# Molecular recognition of YlmA by a nanobody

The target is YlmA, a putative ABC transporter ATP-binding protein from Actinomycetes, or possibly one domain of it: MNTVIELDDVALTRGETQILNNITWNTHRGEQWAVLGANGAGKTSLVRVASGKVQPTSGSVRFDGSSVTDLQPQELASRCSLVSLSTTQRLRPSMRVIDVVRSAAWGVSAPFAETYEDIDTQRARDLLGLFSVDHLEERPFHTLSEGERQRIVLARGLMSDPEVLILDEPTAGLDLGARELLIAAMEEIIAGKNAPQVILVTHHLEEIPQGVTHAAVMKDGEIFAAGTVNEVLNGRVLSDAFELALSVENENGRWFARGLPR

The starting binder is a 119-residue nanobody: EVQLVESGGGLVQPGGSLRLSCAASGFTFSLSAMSWVRQAPGKGLEWVSYITRSELLINYADSVKGRFTISRDNSKNTLYLQMNSLRAEDTASYYCARLPRGGVGPIVWGQGTLVTVSS

Modelled complex:
Amino acid sequence: MNTVIELDDVALTRGETQILNNITWNTHRGEQWAVLGANGAGKTSLVRVASGKVQPTSGSVRFDGSSVTDLQPQELASRCSLVSLSTTQRLRPSMRVIDVVRSAAWGVSAPFAETYEDIDTQRARDLLGLFSVDHLEERPFHTLSEGERQRIVLARGLMSDPEVLILDEPTAGLDLGARELLIAAMEEIIAGKNAPQVILVTHHLEEIPQGVTHAAVMKDGEIFAAGTVNEVLNGRVLSDAFELALSVENENGRWFARGLPR
Amino acid sequence: EVQLVESGGGLVQPGGSLRLSCAASGFTFSLSAMSWVRQAPGKGLEWVSYITRSELLINYADSVKGRFTISRDNSKNTLYLQMNSLRAEDTASYYCARLPRGGVGPIVWGQGTLVTVSS
């Protein structure tokens, strides 16, 4: 079957609050996704459940045809990489940049173990180079700008060579220049041969990189709409979802939305 | 059963070329990062080249940069190493290896193919 992530009737409740309300959502090989919605719509919880980080209250979650409960957590984490604020918060601030990236790699002793350590070090350097932060490899992580830290965390997210890369608000807090550099990096990842399936959680259409094919809009813990970008990213769907008159445009592969006169 | 079978080694003169192949079976080749490693007689193992699943990253040891080219054909489950401008110091057994992802999964490597570079 061609399904990558499969949520079937997923609910998530914390105390008396229903965060996800019976979500059914499937992704397929070759798709590149954006997940949109207002703050509190459930986007972060959706991707934490989808990646196996959070167990749903009810329903089922599958990755590449296997229930996430049947996969070892380390295996799932390496195949379905989640880059989020919690990823950054778990890093020791004094770690050198090269170690931030390399720490996501091979750690099991085996024949050729020393050779694999050399390859892992070179891969970490190559990833830092891909995001134009290789010159920072010896710097302590906490000494860096927010944009530099975000590109390093993105590089770390790719260190396991994942099949799925989930990016939860990766451009949040970045100025225009840093944001556009990160979007360009995401476009290169998406355009690659055998690219990972990228799932981008964002509030803003202008942050969606070229090459995204599908979108989901979340509202009140539910998937309000999901489908191809043309089916979802339009004035009618987004106006209904946000309860606000909106126009939606695409210029040269980038999406924009703005309020319309009342 | 996971198997990696190298071929294409042999005797070649300095400056010559060889193309190594690694036939893979028993796993999803297209989802794996792959590497070539080598062991010269009486020496330890050294990595030669790697290629990621997505081919987003491809790189080489300094000793072979510009002379060797790694490639993969996912439709044939085959990894390649094109070796040009061979030198005596390239004499080694060459091994194809599947790279473990994030420290997960068994290390898988083949039986090797011998390359001898001499006059």

Residues are numbered sequentially along each chain, without an antibody numbering scheme. The binder's framework and CDR2 lie along a helical stretch of the target from Phe112 to Leu130. CDR2 also reaches the target's loops around Asp161 and Asn194, while CDR3 spans its Tyr116, Glu163 and the helix bearing Ser78.

All structures and binding effects described here are computed predictions, not laboratory measurements. Each round mutates the working design, the best binder so far.

## CDR2 and the neighbouring loops

In round 1, the binder with L57R/G103R is predicted to bind far less avidly than the starting design. Binder Leu57 packs against the target's Asp126 and Leu127, while Gly103 grazes its Trp106 and Val108. The variant has no reliable pose, so poor accommodation of either long, charged arginine is only a conjecture.

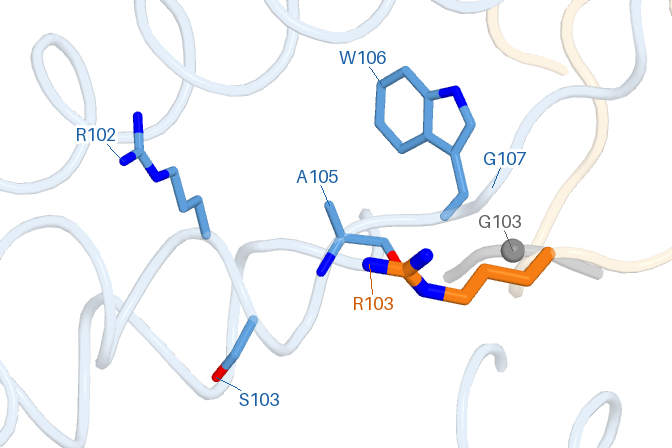
G103R near target Ala105, Trp106 and Gly107, with the old side chain gray, the new one orange and target residues blue. In every panel, a dashed line is a polar contact in that particular model; the description keeps to bonds found in a majority of the models.

The S54F/R101Y variant of round 2 seems, in the model, to bind less strongly than the working design. Phe54 packs on the target's Glu163, Asn194 and Pro196, where serine made little contact. Tyr101, however, only brushes target Ser78, giving up arginine's broader packing and its salt bridge to Glu163. That loss may outweigh the new packing.

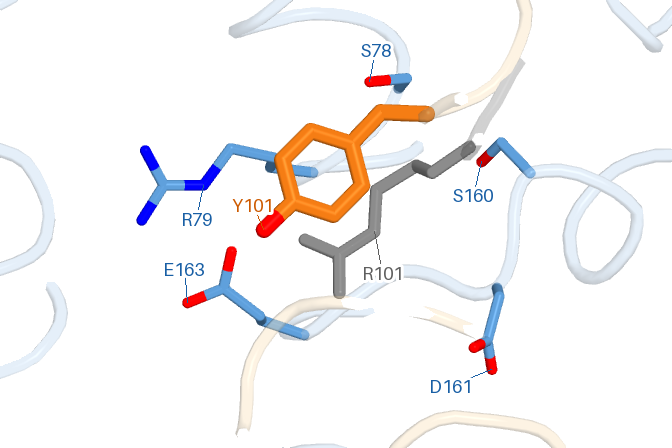
R101Y with target Ser78, Arg79 and Glu163.

With S54K/L56H in round 3, the predicted complex is far looser. Binder Ser54 lies near the target's Asp161, Lys193 and Asn194, and Leu56 rests on its Leu130. No dependable pose emerges, though lysine could repel Lys193 and histidine may suit a leucine neighbour poorly. The starting design stays.

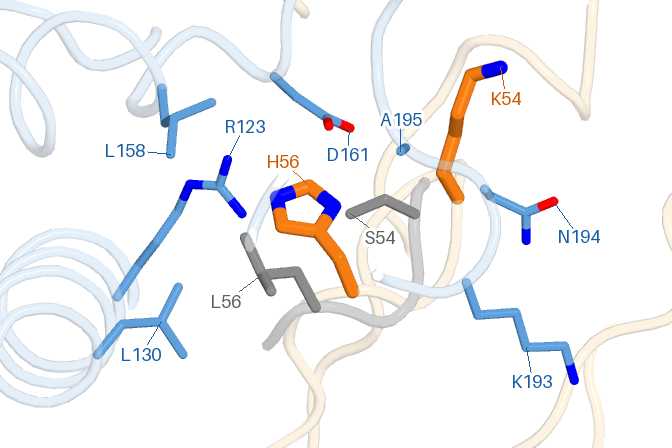
S54K/L56H with target Leu130, Asp161, Lys193 and Asn194.

Incorporating L31T/Y50I in round 4 is expected to reduce affinity sharply. Thr31 keeps leucine's contact with target Glu163. Binder Tyr50 packs on Ile119 and Arg123 and hydrogen-bonds to Asp126, whereas isoleucine, shorter and lacking a hydroxyl, reaches only Tyr116 and Ile119. The pose shifts and binder Leu56 loses target Leu130, suggesting that the tyrosine helps hold CDR2 in place.

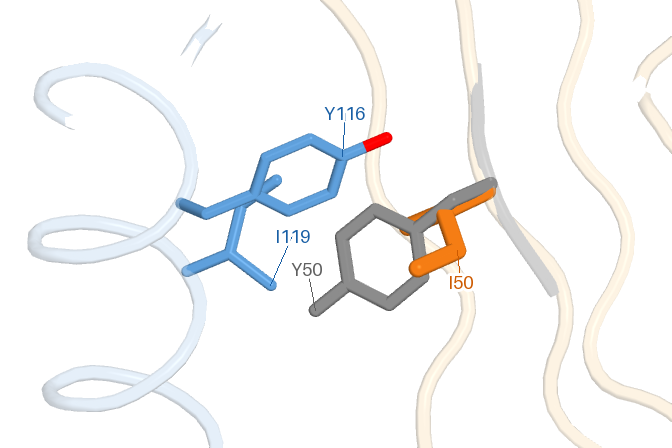
Y50I with target Tyr116 and Ile119, the old binder laid onto the new pose.

## Position 101 and the contacts around it

In round 5, predicted affinity after R101K/I107V improves. Lys101 retains the salt bridge to target Glu163, adds a hydrogen bond to the Asp161 backbone, and avoids arginine's close charge opposition with Arg79. Val107 keeps isoleucine's packing on target Tyr116 and trades Ala110 for Val108. Binder Gly102 and Trp109 gain hydrogen bonds to Ser78 and Tyr116, respectively. Neither mutation can be credited alone, and the pair becomes the working design.

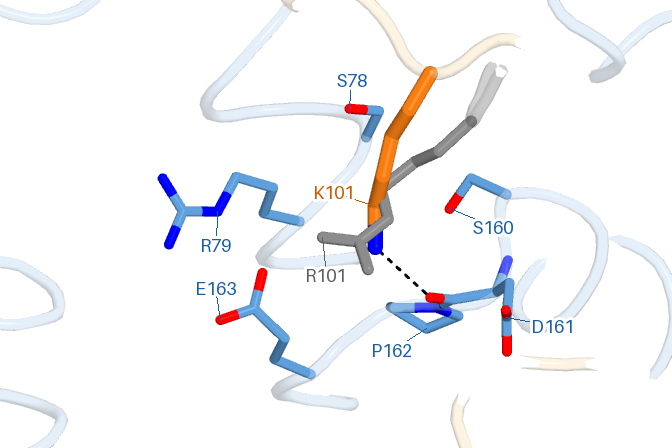
R101K with target Arg79, Asp161 and Glu163.

The binder with P100E/V107G, in round 6, is expected to bind less avidly than this new working design. Pro100 and Val107 both pack on the target's Val108 and Tyr116, while their replacements hardly reach the target. Binder Lys101 and Gly102 also let go of Ser78. Losing proline's rigidity and introducing a flexible glycine may loosen the whole loop.

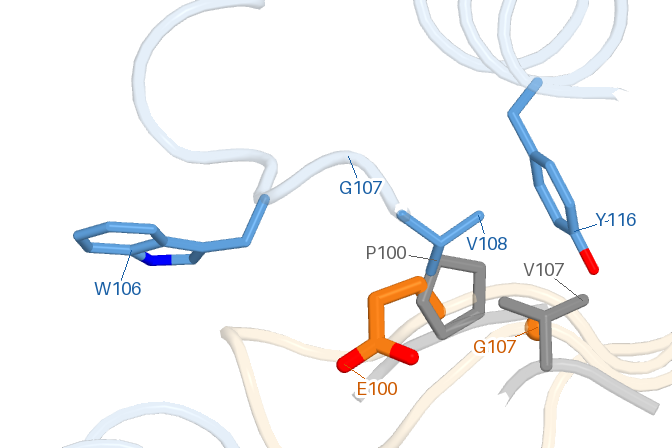
P100E/V107G with target Trp106, Val108 and Tyr116.

Round 7's R53E/P100S variant appears, by prediction, to bind far less strongly. Binder Arg53 hydrogen-bonds to the target's Asp161 and the backbones of Pro162 and Asn194, and lies against Glu163. The variant yields no trustworthy pose. Glutamate would plausibly be repelled by this acidic loop, while serine would sacrifice Pro100's packing and stiffness.

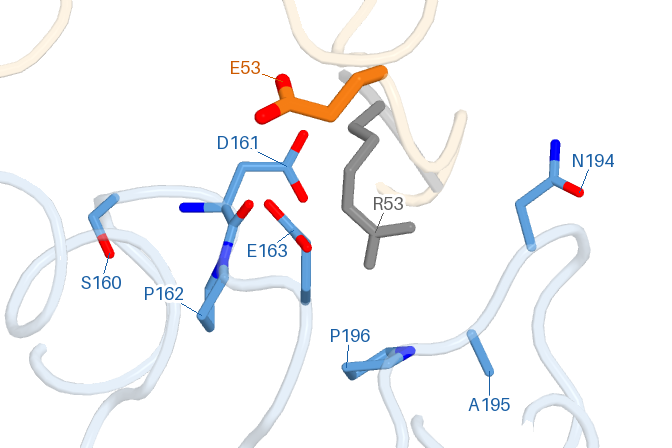
R53E with target Asp161, Pro162, Glu163 and Asn194.

For K101N/G103P in round 8, the modelled complex is about as tight as with the working design, which is kept. Asn101 forfeits the salt bridge to target Glu163 but hydrogen-bonds to Ser78 and the Ser160 backbone. Pro103 packs on the target's Gln74, Glu75 and Trp106, where glycine made only glancing contact. Gains and losses may cancel.

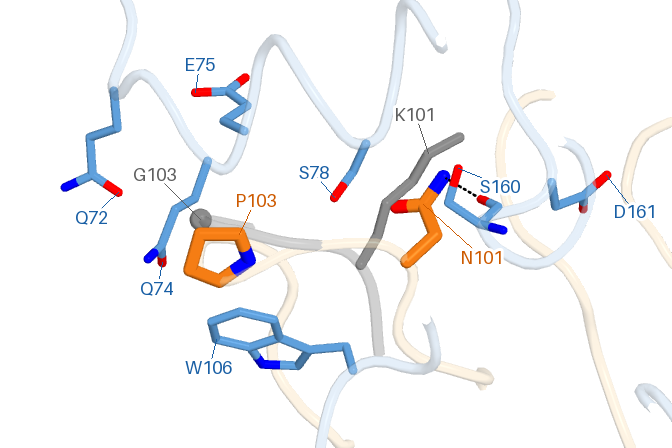
K101N/G103P with target Gln74, Glu75, Ser78, Trp106 and Ser160.

## The Gln122–Leu127 helix face and the far side of CDR3

Incorporating A33M/N59D in round 9 is predicted to boost affinity. Alanine scarcely reaches target Asp161, but the longer Met33 packs against both it and Arg123. Asp59 exchanges asparagine's hydrogen bond to target Asp126 for one to Gln122, while bringing a like charge close to Asp126. The added packing may outweigh that repulsion, although the contributions are not separated. Both mutations are carried forward.

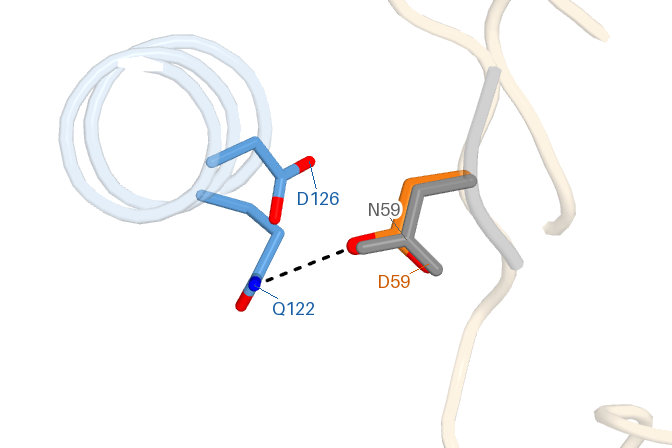
N59D with target Gln122 and Asp126.

In round 10, computed affinity after K101P/V107D is essentially unchanged. Pro101 packs on the target's Ser78 and Ser160 but lacks lysine's hydrogen bond to the Asp161 backbone. Asp107 abandons valine's contacts with Val108 and Tyr116. The pose shifts, and new interactions may compensate, including binder Glu55 with target Lys193 and the binder's Gly105 backbone with target Asp120. The working design stands.

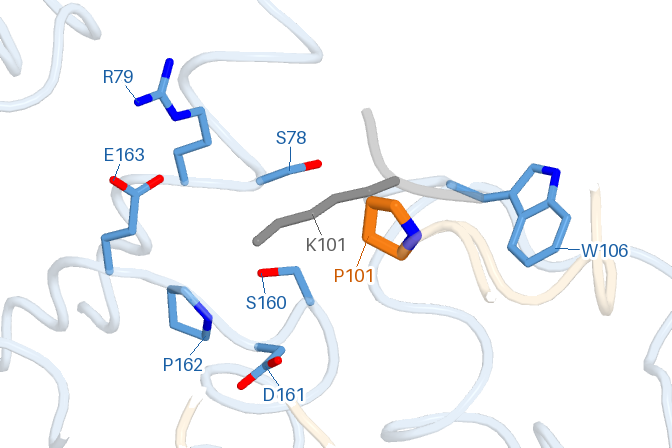
K101P with target Ser78, Ser160 and Asp161.

The binder with L57V/R98H, in round 11, should bind more avidly according to the model. Val57 covers the target's Asp126 and Leu127 as leucine did, and His98, like arginine in the working design, merely skims Tyr116. These contacts do not explain the gain. Elsewhere, binder Ser35 and Glu55 acquire hydrogen bonds to target Tyr116 and Asn194, respectively, while some packing is lost. This variant becomes the working design.

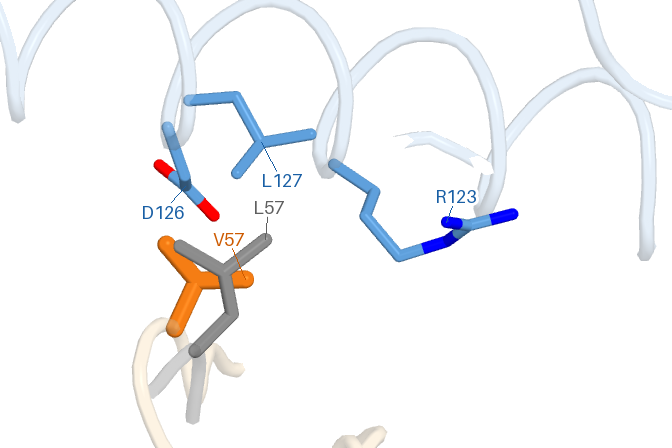
L57V with target Arg123, Asp126 and Leu127.

It seems from the prediction that round 12's S35L/D59Y variant binds far less strongly. Leu35 cannot make serine's hydrogen bond to target Tyr116 and only grazes Ile119. Tyr59 still packs on target Gln122 but loses aspartate's hydrogen bond to it. Binder Val37, Leu45 and Trp47 each shed a contact, so the bulkier side chains may disturb how the framework sits.

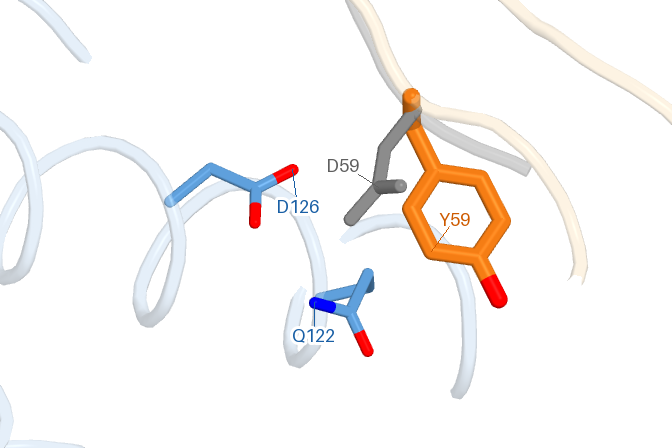
D59Y with target Gln122 and Asp126.

## The edges of the interface

The complex bearing K101N/V104G, in round 13, is predicted to be looser. Lysine's hydrogen bonds to the target's Ser160 and Asp161 backbones disappear, leaving Asn101 in faint contact. Gly104 loses valine's packing on the target's Gln72, Gln74 and Glu75. Asparagine was tolerated alongside Pro103 in round 8, so it may depend on a neighbour holding CDR3 against this surface.

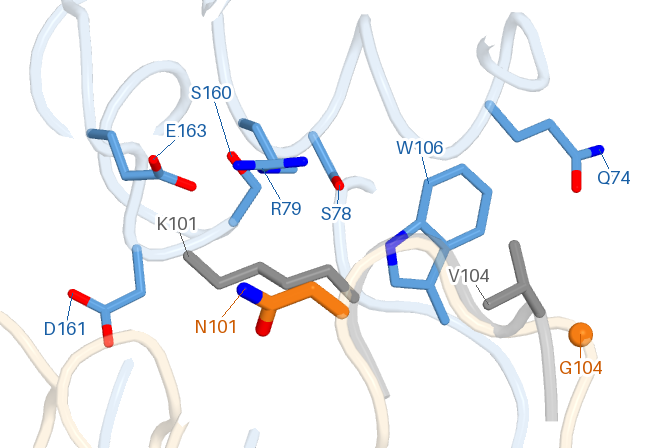
K101N/V104G with target Gln74, Ser78, Ser160 and Asp161.

Incorporating L31K/L56Y in round 14 is expected to reduce affinity. Lys31 adds salt bridges with the target's Asp64 and Glu163 to leucine's simple packing, but approaches its Arg29 and Arg79. Tyr56 gives up leucine's contact with target Leu158, spreads over Leu130, Ile189, Gly192 and Pro196, and hydrogen-bonds to the Ile189 backbone. Binder Glu55 loses its bond to Asn194. That loss and charge repulsion may outweigh the added contacts.

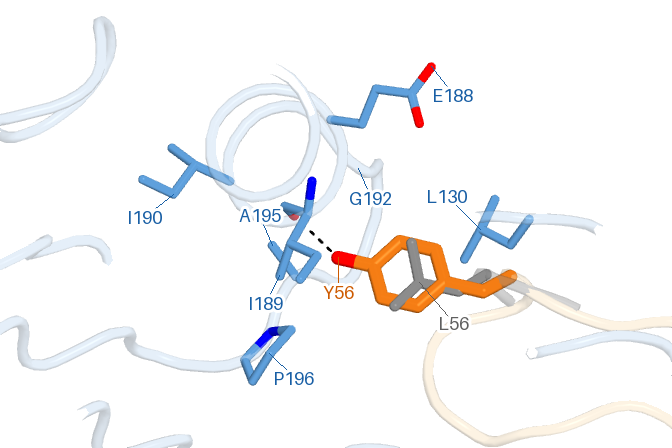
L56Y with target Leu130, Ile189, Gly192 and Pro196.

## The assembled interface

The best design is that of round 11, carrying A33M/L57V/N59D/R98H/R101K/I107V. It is predicted to bind far better than the starting nanobody, with a confidently modelled interface. Its sequence is: EVQLVESGGGLVQPGGSLRLSCAASGFTFSLSMMSWVRQAPGKGLEWVSYITRSELVIDYADSVKGRFTISRDNSKNTLYLQMNSLRAEDTASYYCAHLPKGGVGPVVWGQGTLVTVSS

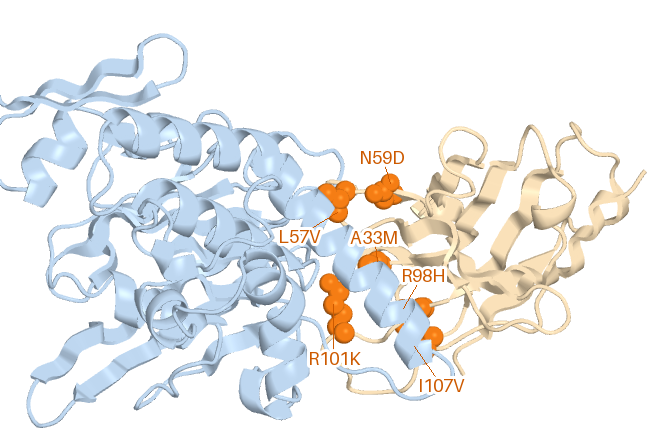
The final complex, with the target pale blue, the binder pale orange and side chains that differ from the start as orange spheres.

Because every mutation came with a partner, preferences at single positions remain inferences. Along the target's Phe112–Leu127 stretch, the predictions favor hydrophobic cover from binder Val37, Leu45, Trp47 and Trp109, methionine at 33, and a compact aliphatic residue at 57. They also favor hydrogen bonding from Tyr50 to target Asp126, from a small Ser35 to Tyr116, and from Asp59 to Gln122.

At the target's acidic Asp161–Glu163 loop, the favored partners are binder Arg53 and Lys101, both donors to backbone carbonyls, although asparagine or proline at 101 is tolerated with some accompanying mutations. Nearby, the predictions favor a small serine at 54 and leucine at 31 and 56. In CDR3, they favor keeping Pro100, with valine at 104 against target Gln74 and at 107 against Tyr116.

The predictions argue against acid at 53, arginine at 57 and 103 together, extra bulk at 35 and 59, and replacing CDR3's valines with glycine. Added contacts alone are no sure guide, particularly when a new charge lands among both acidic and basic target residues.